Q: What is the target?

A: A DUF2442 domain-containing protein from Gammaproteobacteria, possibly just one domain of it.

Q: What are the sequences, and where is the site?

A: Target: MTLPKVSTVIAKPGYILVLKFTDGKTGEVCIAESLHGPLFEPLRKPENFLLAAVDDFGAVYWPLPECNHTPDYAPDALYRMLG

Starting antibody Fv: VH: QVQLVQSGAEVKKPGASVKVSCKASGYTFTRFFISWVRQAPGQGLEWMGVIKGSGSAEYAQKLQGRVTMTTDTSTSTAYMELRSLRSDDTAVYYCARDTQHALDVWGQGTTVTVSS VL: DIQMTQSPSSLSASVGDRVTITCRASEDILYLLSWYQQKPGKAPKLLIYAAARLQTGVPSRFSGSGSGTDFTLTISSLQPEDFATYYCQQNFDLKTFGQGTKLEIK

Computed backbone of the complex, before any changes:
């Protein structure tokens, strides 16, 4: 299996990502349990979580306006969460 | 402090090209995109396109074929080149840091005047 | 292309007034809308992003609301420094701006 890449992401309430991958696979994942530690804890604020975007490598990331550093989430991990 | 500093004003003749630079500082350049926006005298804002940290770009349909956006990550600088200039390309050209949800920091603007 | 239509195109108001400006998208853009303020001779300034999120440093009299196709910017008590042109921008696809709303002092 080739390395999965996210093509679109939409954030929903409840820390849910609605995903479409470049291979056509789609689904929703909840990442609430991943939102800890200095990098990810700011995403517990819903206004930050909804800024989910796709980077150049097909990973989900959050380009937070107040911060120079951006959390990201590996696309293979997200793909596995879809089953 | 996040800052975008653009190159100076330009005067061009129709048919020429212009290349505007935008130097970023105060943040990790490759983690954000750069959008370019122009504003003709007395007119509204027009989004021109975006250049991603990787070097890929998306352009407004109106400008396809005439615009090229690039970056030099070693200098944290974005460039916008507009070719085959016409008098209606006279505008102030802005670069802005693009979070994909907003343009949160703007350059000071570069005036480009196209006159015969 | 997603067209963004602002209403009104211009308005006059007095200091202390409550002002609302609307923005309509030609298709569903979810929450992917931002608002900017621009004063003559200056670069635009981000006010609101993701429909309702206030940018750091922006006074709390500014607020945004809406989702889908209909969005509103509200200034709860107009101040002298708020006389400017306001733009909405969709961030769903190709990031088009509305035509602008000029807010003038009465």

HC and LC mark the binder's heavy and light chains, each numbered sequentially. The starting site includes the target's helical Leu50 and Leu51, strand residues Ile10, Ala53 and Tyr61, and acidic loop residues Asp56 and Asp72. All structures and outcomes here are computed, not measured.

Q: The first trial makes HC Phe33→Met and HC His101→Leu. Do they raise predicted binding?

A: They don't; they lower it. Phe33, in CDR-H1, only grazes target Val54, Asp56 and Tyr61. His101, in CDR-H3, rests against target Leu51 and hydrogen-bonds to its backbone, which leucine's side chain cannot do. The variant has no reliable pose, and neither mutation can be singled out. The starting design remains the parent, the best so far.

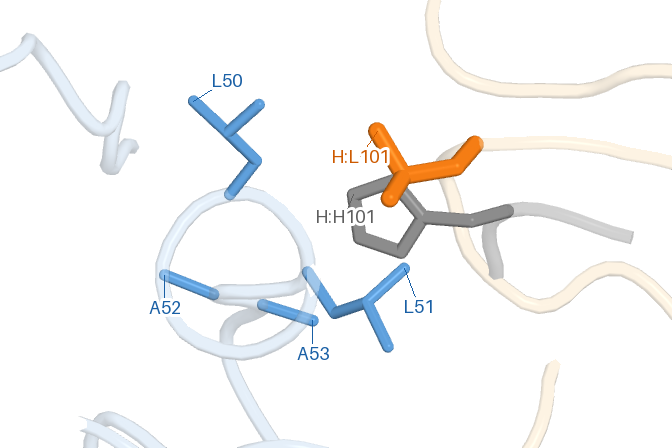
HC His101→Leu near target Leu51 and Ala52, with the old side chain gray, the new one orange and target residues blue. Dashes in these pictures mark polar contacts in a single prediction; the text goes by what most predictions agree on, which may be fewer bonds.

Q: Is the HC Arg97→Met variant expected to hold onto the target as well as before?

A: Yes, about as well. This CDR-H3 arginine only brushes target Pro65, and methionine makes no lasting contact, so the charge seems to matter little. The parent stays.

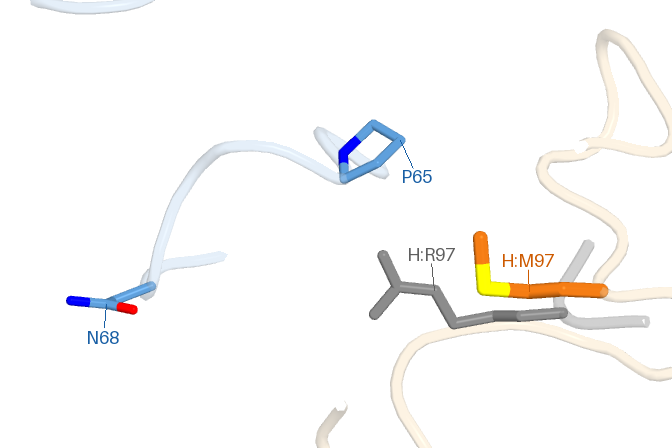
HC Arg97→Met near target Pro65 and Asn68.

Q: What is the predicted effect of HC Gly53→Glu?

A: Negative. Gly53, in CDR-H2, lightly touches target Asp56. Glutamate would put bulk and negative charge beside that acid, which may explain why no dependable pose emerges.

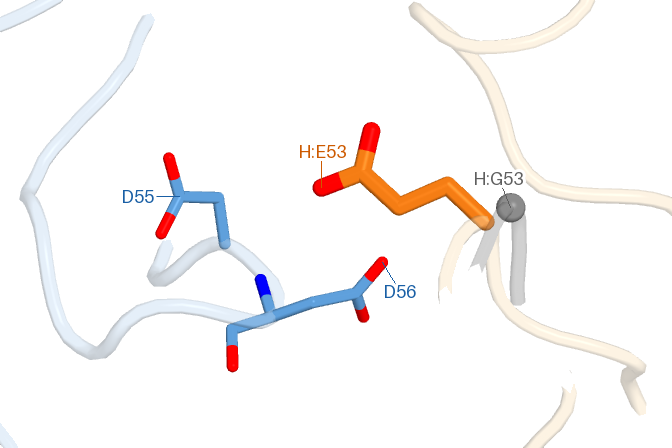
HC Gly53→Glu, laid onto the parent's pose, near target Asp55 and Asp56.

Q: Is HC His101→Met predicted to improve on the parent?

A: No, it is a step backward, with an uncertain pose. Like leucine, methionine is hydrophobic and cannot replace histidine's bond to the backbone of target Leu51. This mutation comes alone, suggesting that the position needs more than a greasy surface.

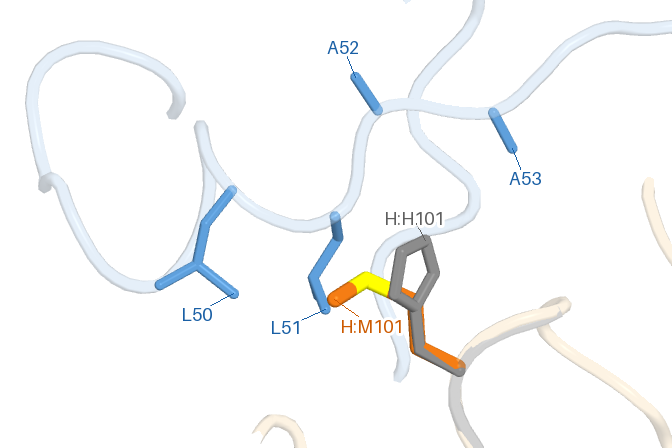
HC His101→Met, laid onto the parent's pose, near target Leu51 and Ala52.

Q: Do HC Thr30→Arg and LC Tyr49→Arg improve the fit?

A: Yes, predicted binding improves. Position 30, in CDR-H1, makes no consistent contact either way. Framework Tyr49 lies against target Leu51, while the longer arginine also reaches Pro65. LC Arg53 gains a hydrogen bond to the backbone of target Glu47. The contacts point toward the light chain, but neither mutation is tested alone. Both enter the parent.

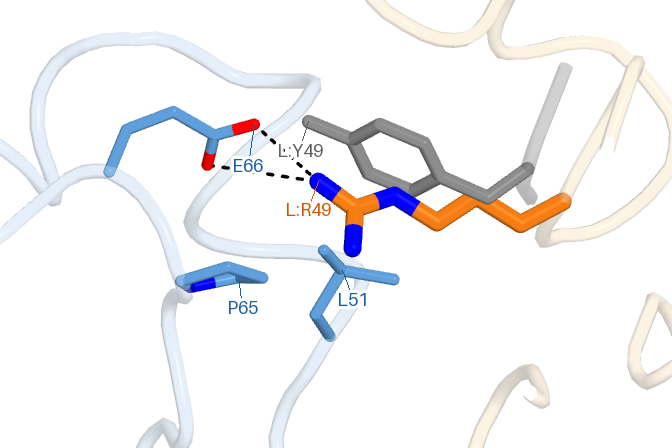
LC Tyr49→Arg near target Leu51, Pro65 and Glu66.

Q: Do HC Arg31→Tyr and LC Arg53→His raise predicted binding?

A: They lower it, leaving no trustworthy pose. In this parent, Arg31 of CDR-H1 only skims target Tyr61, Pro63 and Thr70. Arg53, in CDR-L2, touches target Leu51, hydrogen-bonds to Asn48 and the Glu47 backbone, and forms a salt bridge with Glu66. Shorter, mostly neutral histidine probably cannot sustain that network, though the tyrosine may share the blame.

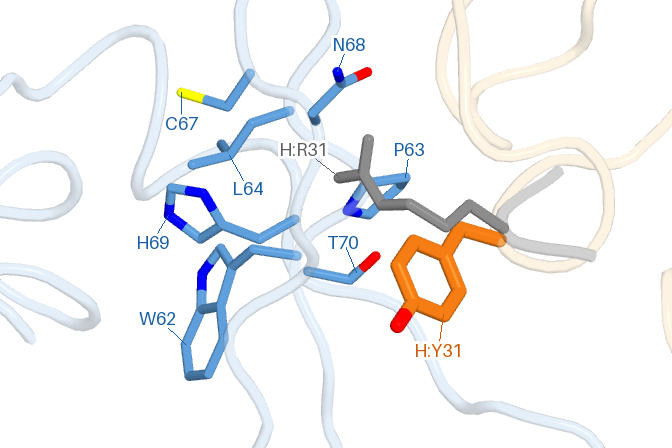
HC Arg31→Tyr near target Pro63 and Thr70.

Q: With HC Arg31→Tyr and LC Leu32→Lys, is the expected hold as good as before?

A: No, it is far weaker, and the pose is unresolved. Arg31's light contacts are again at stake, while Leu32, in CDR-L1, grazes target Ile10. A charge beside that hydrophobic residue is plausibly costly, but the two effects cannot be separated.

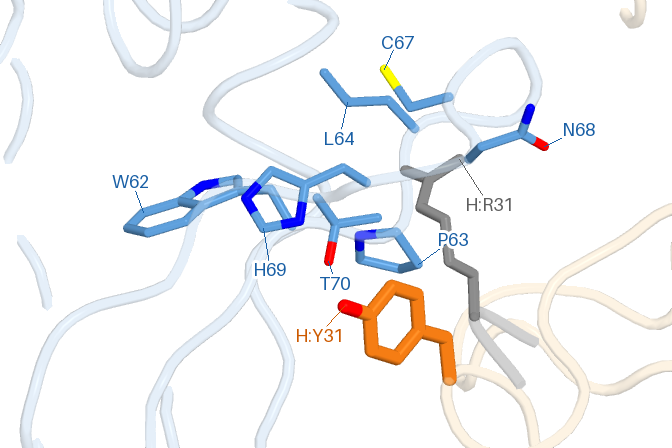
HC Arg31→Tyr beside the target stretch from Trp62 to Thr70.

Q: What is the predicted effect of HC Phe33→Leu with HC Ser54→His?

A: Strongly negative, with no convincing pose. Phe33 makes only glancing contact with target Asp56 and Tyr61. Ser54, in CDR-H2, hydrogen-bonds to Asp56 through both backbone and side chain, an arrangement that bulkier histidine may disrupt.

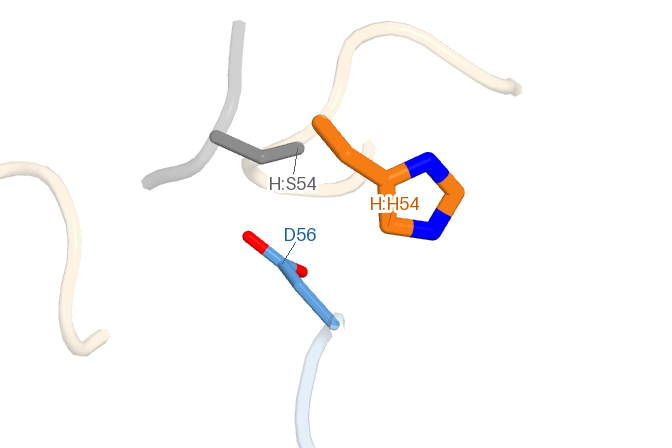
HC Ser54→His near target Asp56.

Q: Are HC Arg31→Ser and HC Gln100→Leu a predicted improvement?

A: No, a large step backward, without a reliable pose. Arg31 has little contact to lose, but Gln100, in CDR-H3, sits against target Ala53 and hydrogen-bonds to Tyr61. Leucine lacks the amide for that bond, a possible cause.

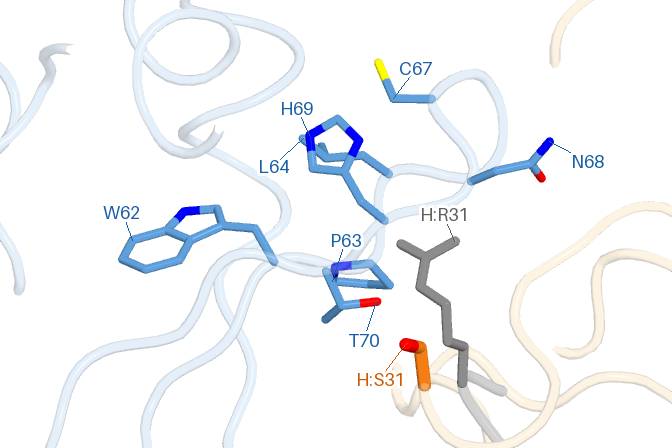
HC Arg31→Ser near target Pro63 and Thr70.

Q: Do HC Arg31→Ser and HC Phe32→Asn improve complementarity?

A: Yes, predicted binding improves greatly, and the pose shifts. Where Arg31 only skimmed the target, Ser31 lies against Tyr61 and hydrogen-bonds to the Val54 backbone. In CDR-H1, Phe32's contact with target Pro63 gives way to Asn32's backbone and side-chain hydrogen bonds with Asp56.

HC Arg30 now forms a salt bridge with target Asp55 and a backbone-to-backbone bond with Asp56, while HC Lys52 loses its contact and HC Ser54 its hydrogen bonds with Asp56. Smaller polar residues apparently let CDR-H1 settle against this acidic patch. The pair shares the credit and is carried forward.

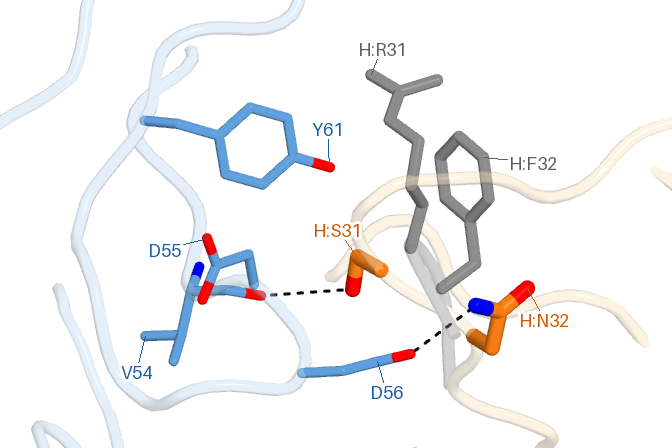
HC Arg31→Ser and Phe32→Asn near target Val54, Asp56 and Tyr61, with the old binder laid onto the new pose.

Q: Does HC Phe29→Ser raise predicted binding?

A: It does. Phe29, in CDR-H1, has no stable target contact; serine just brushes target Tyr61, and LC Leu30 gains contact with target Lys12. These small changes hardly explain the gain, though removing the ring might relax the loop. Ser29 joins the parent.

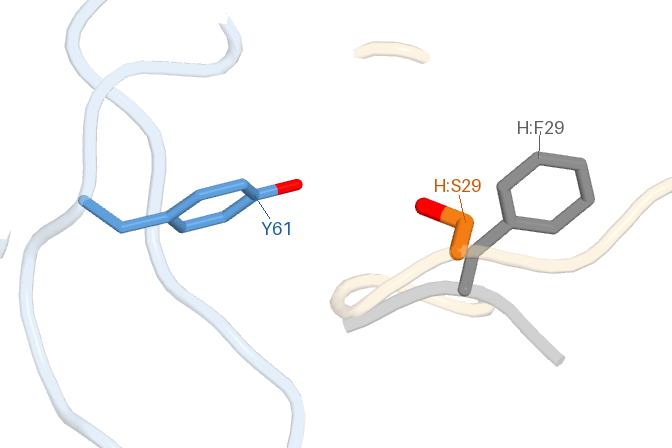
HC Phe29→Ser near target Tyr61.

Q: Is the variant with HC Ser31→Asn and HC Gly53→Ser expected to hold on as well?

A: No, less well. Asn31 keeps the bond to the target's Val54 backbone and still touches Tyr61, but loses the hydrogen bond that Ser31 makes to Tyr61 in this parent. Ser53 bonds to target Asp56, which glycine only grazed, and LC Arg53 gains contact with target Leu51. Extra contacts do not guarantee a better design.

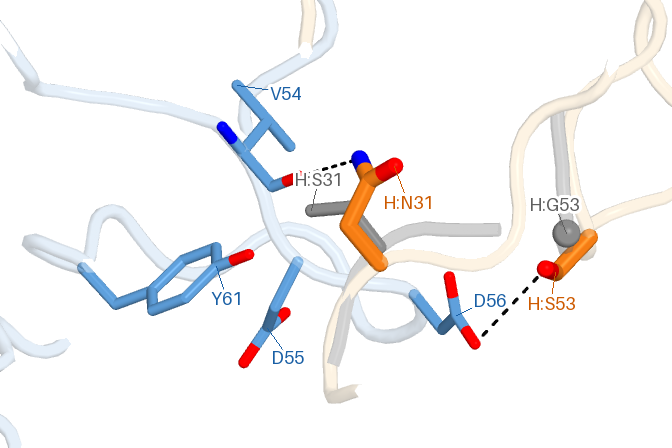
HC Ser31→Asn and Gly53→Ser near target Val54, Asp56 and Tyr61.

Q: What is the predicted effect of HC Gln100→Leu with LC Arg53→Asp?

A: Strongly negative. Leu100 keeps contact with target Ala53 and adds Leu51 and Pro63, but gives up glutamine's bond, now to the Val54 backbone. Asp53 loses arginine's bond to the target's Glu47 backbone and only brushes Leu51. HC Ser31 loses its Tyr61 bond and HC His101 its packing with Leu51, though LC Tyr31 gains contact with target Ile10. Added hydrophobic contact seems a poor substitute for the lost bonds.

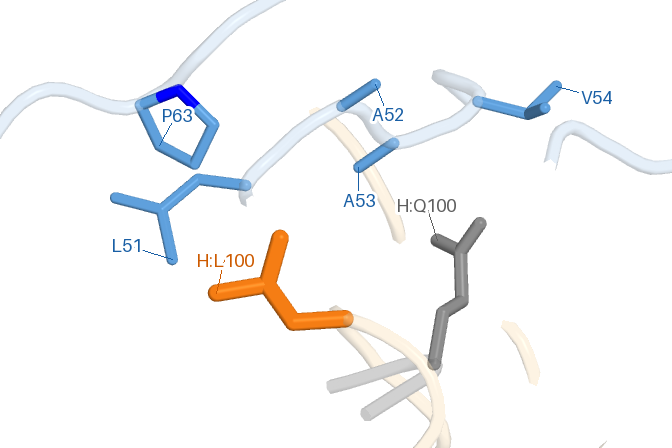
HC Gln100→Leu near target Leu51, Ala53, Val54 and Pro63.

Q: Are HC Arg30→Met and HC Gln100→Phe predicted to improve on the parent?

A: No, they are a large step backward, and the pose is uncertain. Arg30 lies against target Tyr61 and forms salt bridges with Asp55 and Asp72, which neutral methionine cannot. Phenylalanine cannot supply Gln100's bond to the target's Val54 backbone. Either loss could matter.

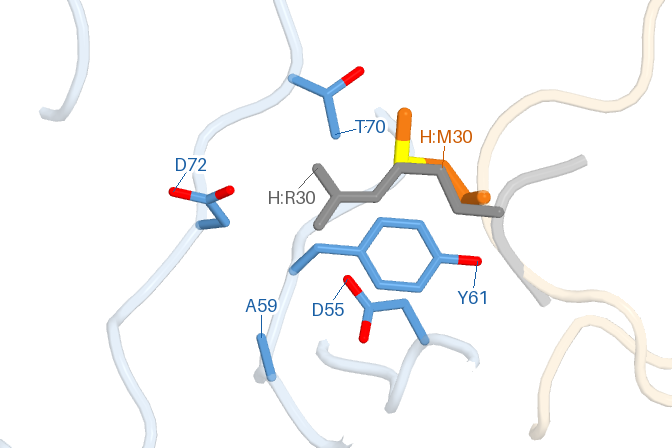
HC Arg30→Met near target Asp55, Tyr61 and Asp72.

Q: Do HC Ser31→Asn and LC Phe92→Tyr improve the fit?

A: No, predicted binding worsens. Asn31 still touches target Tyr61 but loses serine's bonds to it and to the Val54 backbone. In CDR-L3, either ring rests on target Ile10, and HC Phe33 gains contact with Val54. Both Asn31 variants lose the Tyr61 bond, suggesting that serine fits better, although neither isolates it.

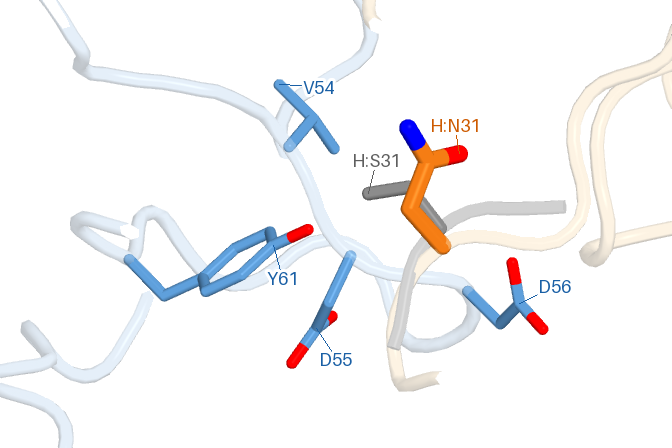
HC Ser31→Asn near target Val54 and Tyr61.

Q: Which design is best overall?

A: The one carrying HC Phe29→Ser, Thr30→Arg, Arg31→Ser and Phe32→Asn, plus LC Tyr49→Arg. It is predicted to bind far better than the start, with a confidently modelled interface.

Final sequence: VH: QVQLVQSGAEVKKPGASVKVSCKASGYTSRSNFISWVRQAPGQGLEWMGVIKGSGSAEYAQKLQGRVTMTTDTSTSTAYMELRSLRSDDTAVYYCARDTQHALDVWGQGTTVTVSS VL: DIQMTQSPSSLSASVGDRVTITCRASEDILYLLSWYQQKPGKAPKLLIRAAARLQTGVPSRFSGSGSGTDFTLTISSLQPEDFATYYCQQNFDLKTFGQGTKLEIK

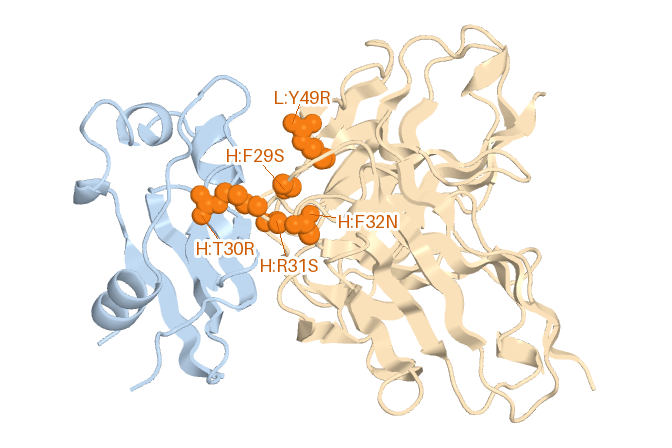
The final complex, with the target pale blue, the binder pale orange and side chains that differ from the start as orange spheres.

Q: What does this target want from a binder?

A: The predictions favor a polar CDR-H1: HC Arg30 between target Asp55 and Asp72, small HC Ser31 bonding to Val54 and Tyr61, HC Asn32 bonding to Asp56, and serine over phenylalanine at HC 29. They also favor side chains that hydrogen-bond to the target's backbone: HC Gln100 to Val54, HC His101 to Ala52, HC Lys52 to Ser7, LC Tyr31 to Ala11 and LC Arg53 to Glu47. Hydrophobic LC Leu32 and Phe92 cover target Ile10.

They disfavor an acid at HC 53 and hydrophobic replacements at HC 101. On evidence from paired mutations only, they also disfavor hydrophobic residues at HC 30 or 100, asparagine or tyrosine at HC 31, and giving up LC Arg53.